Recognition of a Sheet and Loop on LolB

The site considered here poses a mixed chemical problem. Its strands carry small and hydrophobic side chains among arginines and a lysine, while an adjoining loop presents a leucine between threonines. A binder must cover the nonpolar patches while accommodating the charges and backbone groups around them. The target is the outer-membrane lipoprotein LolB from Burkholderiales, and the binder is a 75-residue miniprotein. All structures, and all gains, losses and neutral effects, are computed rather than measured.

Target sequence: MACVSLIQRLALHSLAAIAVCTGVGCAQYSGLQAKPSVDGAERWQGRIAVLVESSPKQAFSANFDLQGNSQNGQMELSTTLGTTLAQLRWSTQEAQLEAGGTTRTFPSLRELTLAAMGAELPLDALLQWLRGVPASSEGWQSDLREFESGRLNAQRLKPEPRVDLKIIMDR

Starting binder: MKKLIKISEKPFKKNGKKISELTLELEDGSIWYLYKDIDDDDDDELGLYNASDDKGNFLPSSFPSVEEFLEYLNA

The two are predicted to dock like this:
């Protein structure tokens, strides 16, 4: 059970005050629950940036909360303020993007990531990179030299335009 | 063409993170907010702004600078 979440919102300030009055305040686990992870799947949180080196350049940056694997998973993208930008969900049967109050279905994870973040990302390789495994993916080069400090970089060199990917994982 | 008239910065903390908030007033009277996460340990690595209008609606794109944000609006 993931008890600590960003939903420690305004109620946390009230709960901190009330906890002084009502005994032990478990504010870190205030009863708010993150959605259950998919079958106890791995979870990564951090910041992601995608830069497409077109003319003009295109950039995307967000906080991410990623759970699962390449066959079944989900990812929430949010602003630096915690406002949800997009919710991605995929299985062996479908890939979905929920954003702006609508849900769209895509035929592939690459098309899903293109719609959500502005570039086709090799999510299967990315999930291996997030485990510190230098998985290959056509056209991409990964740089895991700083993985133990929670950082990874990757670049798509082909086809053009170049795509730069940077992730900083929460520790 | 949307031109910047006034810009100000206000740093603050939210959820344990340092955040830079830029407030941009444009010639057409619109107000935009640009937010960048400033982490003492990692503050230069993902130096992109998320942009919001004055109603809290965030753009899906991010921007490395105010100039690139203004180019986006004028595209």
């Amino acid at each position: 059970m993931a008890c600590v979440s960003l939903i420690q919102r305004l109620a946390l300030h009230s709960l901190a005050a009330i906890a002084v009055c009502t005994g032990v305040g478990c504010a870190q686990y205030s009863g708010l629950q993150a959605k259950p992870s998919v079958d106890g799947a791995e979870r990564w949180q951090g910041r992601i940036a995608v830069l497409v080196e077109s003319s003009p350049k295109q950039a995307f940056s967000a906080n991410f909360d990623l759970q699962g694997n390449s066959q079944n998973g989900q990812m929430e993208l949010s602003t630096t303020l915690g406002t949800t930008l997009a919710q991605l969900r995929w299985s062996t049967q479908e890939a979905q993007l929920e954003a702006g109050g609508t849900t769209r279905t895509f035929p592939s994870l690459r098309e899903l990531t293109l719609a959500a973040m502005g570039a086709e990302l090799p999510l299967d390789a990315l999930l291996q990179w997030l485990r510190g495994v230098p998985a290959s993916s056509e056209g991409w080069q990964s740089d895991l030299r700083e993985f133990e400090s929670g950082r990874l970089n990757a670049q798509r060199l082909k086809p053009e335009p170049r795509v730069d990917l940077k992730i900083i994982m929460d520790r | 063409m949307k031109k910047l008239i006034k810009i100000s910065e206000k740093p603050f903390k939210k959820n344990g993170k340092k955040i830079s908030e830029l407030t941009l007033e444009l010639e057409d009277g619109s107000i935009w907010y640009l937010y960048k996460d400033i982490d003492d340990d990692d503050d230069d690595e993902l130096g992109l702004y998320n942009a919001s209008d004055d109603k809290g609606n965030f753009l899906p794109s991010s921007f490395p600078s105010v100039e690139e944000f203004l180019e986006y609006l004028n595209a």

Each trial is compared with the template, the best design up to that point.

Trial 1. The binder's loop residue Ser62 is changed to Ala. The serine shares a backbone hydrogen bond with target Ala59, lies against Phe60 and Ser61, and hydrogen-bonds to the Ser61 backbone. Predicted binding is improved, and the replacement is kept. Alanine preserves the backbone pairing and adds packing against Ala59, suggesting that a small nonpolar group suits this spot better than a hydroxyl.

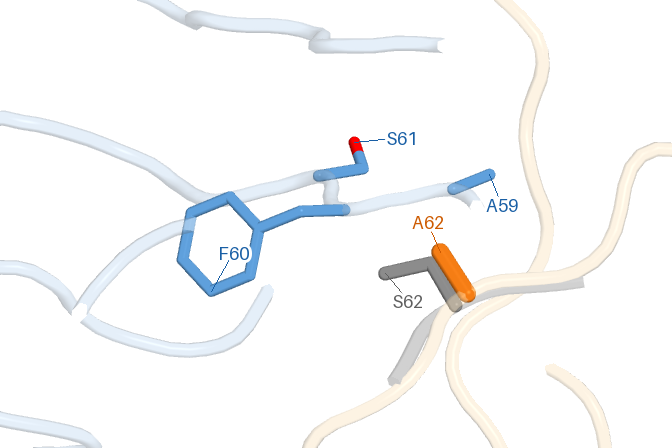
Ser62 to Ala beside target Ala59, Phe60 and Ser61, with the old side chain gray, the new one orange and target residues blue. In every panel, a dashed line is a polar contact in that particular model; the discussion ignores those that don't recur across predictions.

Trial 2. Two binder loop residues change together, Pro60 to Tyr and Ala62 to Ile. The proline only grazes target Phe60, while the alanine lies along Ala59 to Ser61. The pair is predicted to be very damaging and is dropped. No reliable binding mode emerges. Added bulk or the loss of proline's rigidity could be responsible, but the effects cannot be separated.

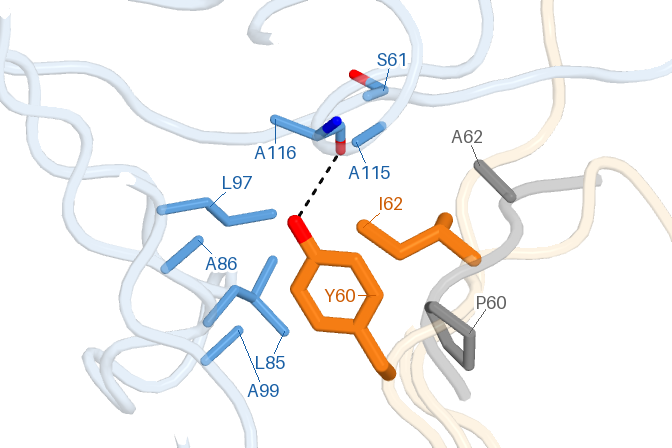
Pro60 to Tyr and Ala62 to Ile, with target residues including Ser61, Leu85 and Leu97.

Trial 3. Binder Glu45, in the helix, and Leu48, in the following loop, both change to Trp. The glutamate rests against target Lys166, and the leucine covers Ala59 and Ser61. Predicted binding is much weaker, so the template stands. The complex cannot be modelled with confidence. Crowding is plausible, though neither tryptophan can be blamed individually.

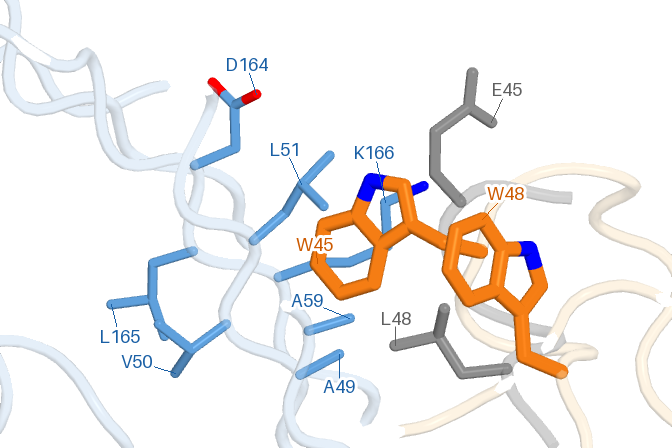
Glu45 to Trp and Leu48 to Trp near target Ala49, Leu51, Ala59 and Lys166.

Trial 4. Binder Leu46, a loop residue touching target Arg47, Ala49, Lys166 and Ile168, changes to Ile. This is predicted to weaken binding and is not retained. Isoleucine touches the same residues, so the contacts do not explain the loss. Branching next to the backbone may fit the loop less well.

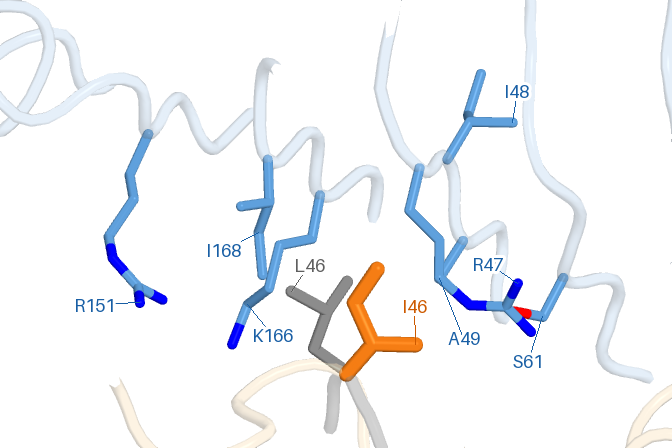
Leu46 to Ile among target Arg47, Ala49, Lys166 and Ile168.

Trial 5. Binder Glu45, which lies against target Lys166, now changes to Leu. The replacement is predicted to be helpful and enters the template. Leucine keeps the Lys166 contact, while binder Leu46 loses its own. A lysine has a long hydrocarbon stem, and a nonpolar neighbor may suit that stem better than a carboxylate does.

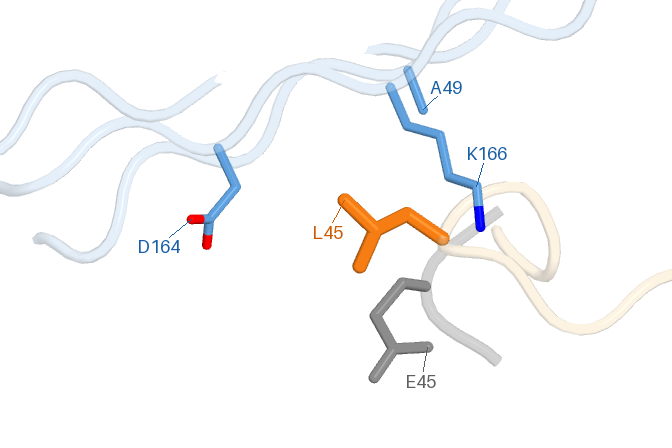
Leu replacing Glu45, with target Ala49, Asp164 and Lys166.

Trial 6. Binder Leu46, now touching target Arg47, Ile48, Ala49 and Ile168, changes to Tyr. Predicted binding is stronger, and this design becomes the template. The ring lies on Ala49 and Lys166. Binder Leu45 picks up Arg47, and the backbone of binder Asp44 hydrogen-bonds to Lys166. A flat ring probably covers the short alanine and the lysine stem well, letting its neighbors settle.

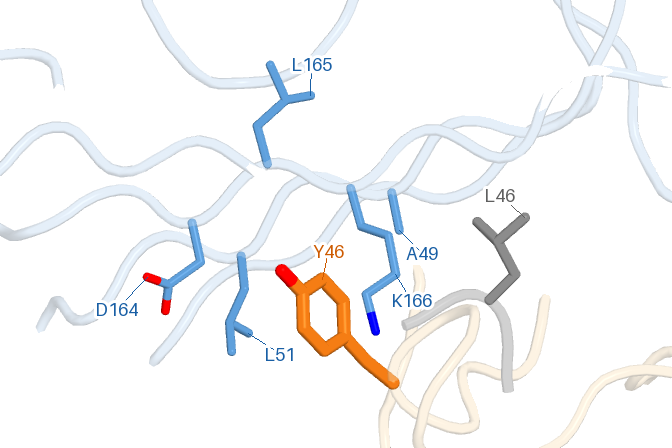
Leu46 to Tyr near target Ala49, Leu51 and Lys166, with the old binder superimposed on the new pose.

Trial 7. Binder Tyr46, resting on target Ala49 and Lys166, changes to Asp. This is predicted to be very harmful, and tyrosine stays. Aspartate hardly reaches Lys166. The salt bridge from binder Asp37 to target Arg47 disappears, as does the Asp44 backbone bond. Despite the positive charge nearby, the position appears to need nonpolar coverage.

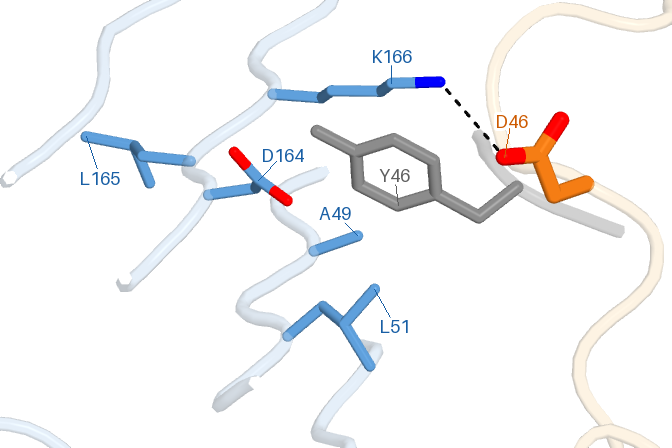
Tyr46 to Asp, with target Ala49, Leu51, Asp164 and Lys166.

Trial 8. Tyr35, on the binder's third strand, changes to Leu. The tyrosine packs against Leu81 in the target loop. Predicted binding is sharply reduced, and the replacement is discarded. No dependable placement of the binder is found. The ring may help seat Leu81 or support the binder's own sheet in a way that leucine cannot.

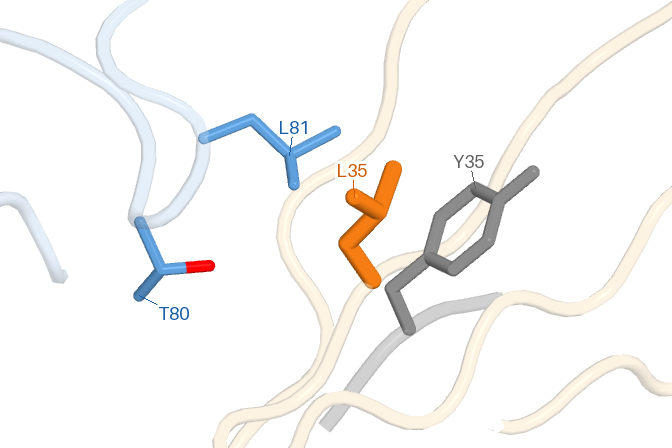
Tyr35 to Leu beside target Thr80 and Leu81.

Trial 9. Binder Ala62, paired with the backbone of target Ala59 and touching Phe60 and Ser61, changes to Leu. This is predicted to weaken binding greatly, so alanine remains. As with the double replacement containing Ile62, the binding mode is unresolved. Backbone pairing probably holds the chains too close for a large side chain.

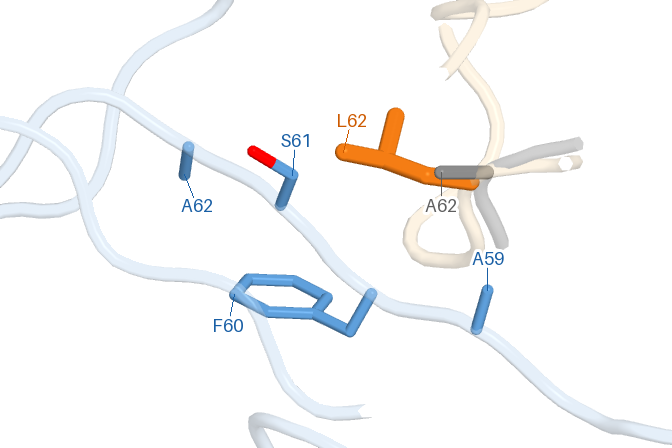
Ala62 to Leu against the target strand from Ala59 to Ala62.

Trial 10. Binder Phe58, a loop residue covering target Thr79, Leu81 and Thr83, changes to Leu. The predicted effect is severely damaging, and the template is unaltered. Leucine retains both threonines and reaches Leu85, and binder Asn50 gains Thr79, but this position no longer touches Leu81. The broader ring seems necessary to span the target loop.

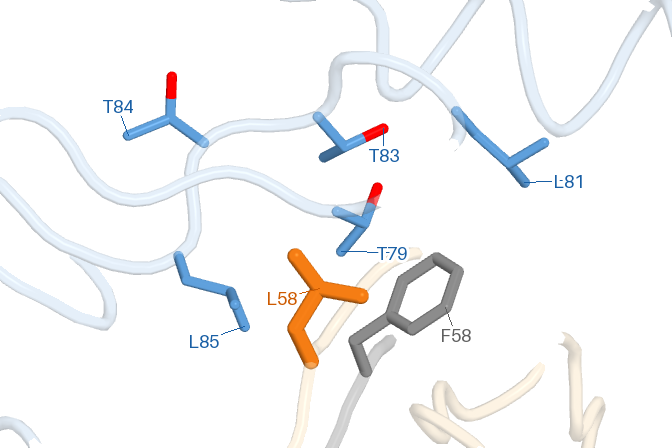
Phe58 to Leu near target Thr79, Leu81, Thr83 and Leu85.

Trial 11. Asp44, in the binder's helix, changes to Ala. The aspartate forms a salt bridge with target Arg151, touches Ile168 and hydrogen-bonds to Lys166 through its backbone. Predicted binding is essentially unchanged, and the template keeps Asp44. Alanine only brushes these residues, so the lost interactions apparently contribute little overall, perhaps because water competes for them.

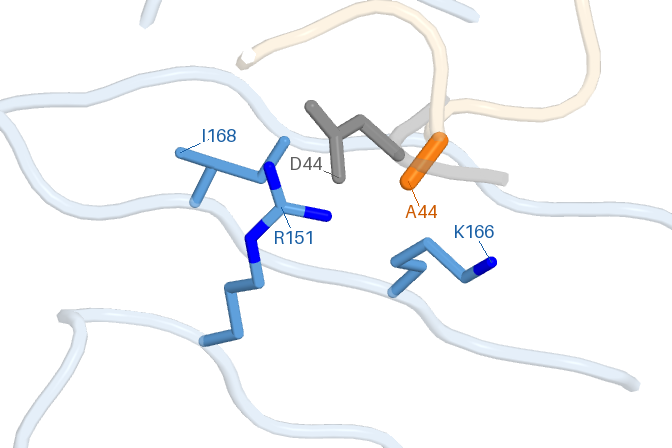
Asp44 to Ala, with target Arg151, Lys166 and Ile168.

Trial 12. Binder Lys17 changes to Arg, and Tyr46 to Phe. The lysine, on the second strand, has marginal contact with target Asn63 and Thr80, while the tyrosine covers Ala49 and Lys166. Together they are predicted to be advantageous, and both are carried forward. Phe46 additionally reaches Leu51 and Asp164, whereas Arg17 sits near the like charge of target Arg47. Wider ring packing is a possible explanation, but neither replacement is tested alone.

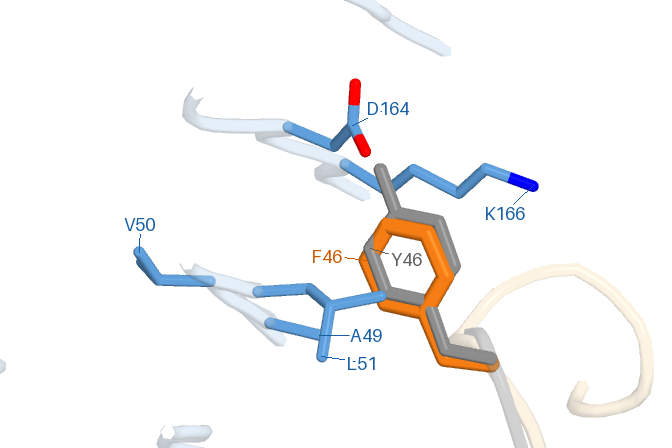
Tyr46 to Phe near target Ala49, Leu51, Asp164 and Lys166, with the old binder overlaid on the new pose.

Trial 13. Binder Leu48, lying on target Ala59 and Ser61, changes to Ile. Predicted binding is far weaker, so leucine is retained. Isoleucine keeps both partners, but the binder shifts. Its Arg17 gains a salt bridge to target Asp170, while its Asp44, Phe46 and Phe58 lose interactions with Arg151, Leu51 and Thr83, respectively. Side-chain shape here seems to set the seating of the whole interface.

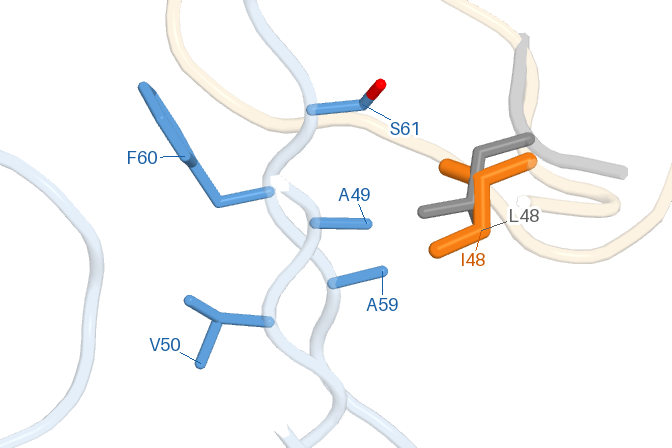
Leu48 to Ile, with target Ala49, Ala59, Phe60 and Ser61.

Trial 14. Lys14, on the binder's first strand and in contact with target Leu81, changes to His. The replacement is predicted to be tolerated, without clear benefit, and is not adopted. Histidine packs against Leu81 and hydrogen-bonds to its backbone, while the salt bridge to target Arg151 passes from binder Asp44 to Asp43. Lysine can make the same hydrogen bond, as in the starting design, which may explain the tie.

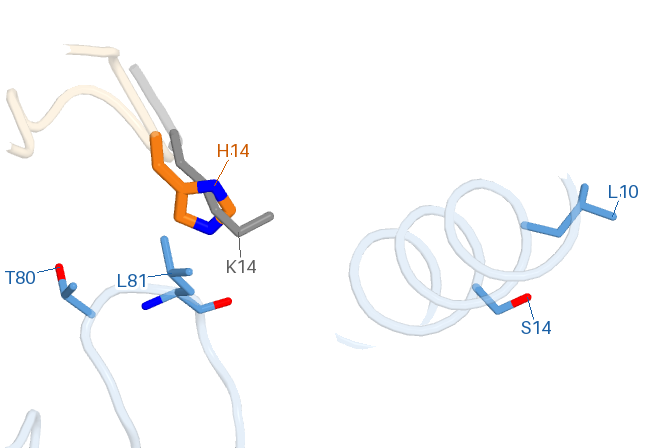
Lys14 to His near target Thr80 and Leu81.

Trial 15. Binder Asp44, which touches target Ile168 and forms a salt bridge with Arg151, changes to Tyr. This is predicted to strengthen binding and is kept. Tyrosine packs against Arg151, Lys166 and Ile168, hydrogen-bonds to Asn153 and the Leu152 backbone, and binds Lys166 through its own backbone. Elsewhere, binder Arg17 hydrogen-bonds to target Asn63, and binder Asp39 pairs with Arg47. The ring and hydroxyl probably exploit a surface beyond the reach of aspartate or alanine.

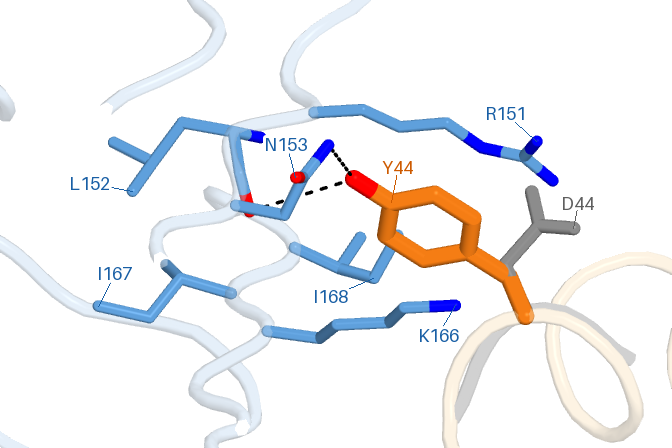
Asp44 to Tyr among target Arg151, Leu152, Asn153, Lys166 and Ile168.

This last design is the best overall, carrying Arg17, Tyr44, Leu45, Phe46 and Ala62. Its interface is modelled with confidence, and its predicted binding is far stronger than that of the starting binder.

Final binder: MKKLIKISEKPFKKNGRKISELTLELEDGSIWYLYKDIDDDDDYLFGLYNASDDKGNFLPSAFPSVEEFLEYLNA

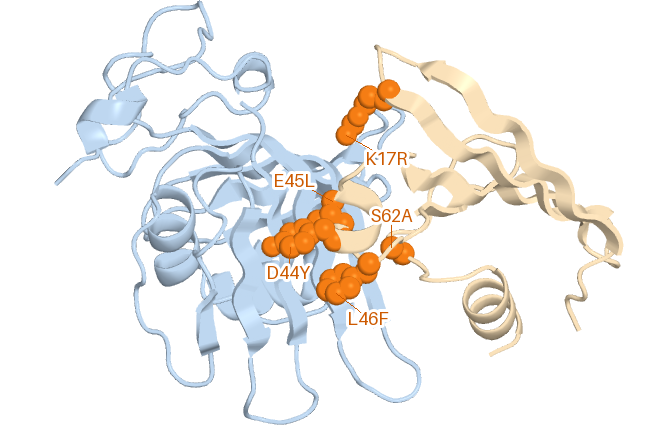
The final complex, with the target pale blue, the binder pale orange and side chains that differ from the start as orange spheres.

The predictions favor nonpolar coverage of the target's sheet, including the stems of its charged residues. Binder position 44 does best with tyrosine, which combines packing with hydrogen bonds, position 45 with leucine, and position 46 with an aromatic ring over target Ala49 and Lys166. Along target Ala59 to Ser61, they favor leucine at binder position 48 and a small residue at 62 that permits backbone pairing. Around target Leu81, they favor keeping the rings of binder Tyr35 and Phe58, with either lysine or histidine at 14.

Binder Asp37, Asp39 and Asp41 complement the target's arginines in the final model, although their contributions are untested. The predictions argue against bulk at binder position 62, isoleucine at 46 or 48, aspartate at 46, and leucine in place of the rings that meet the target loop.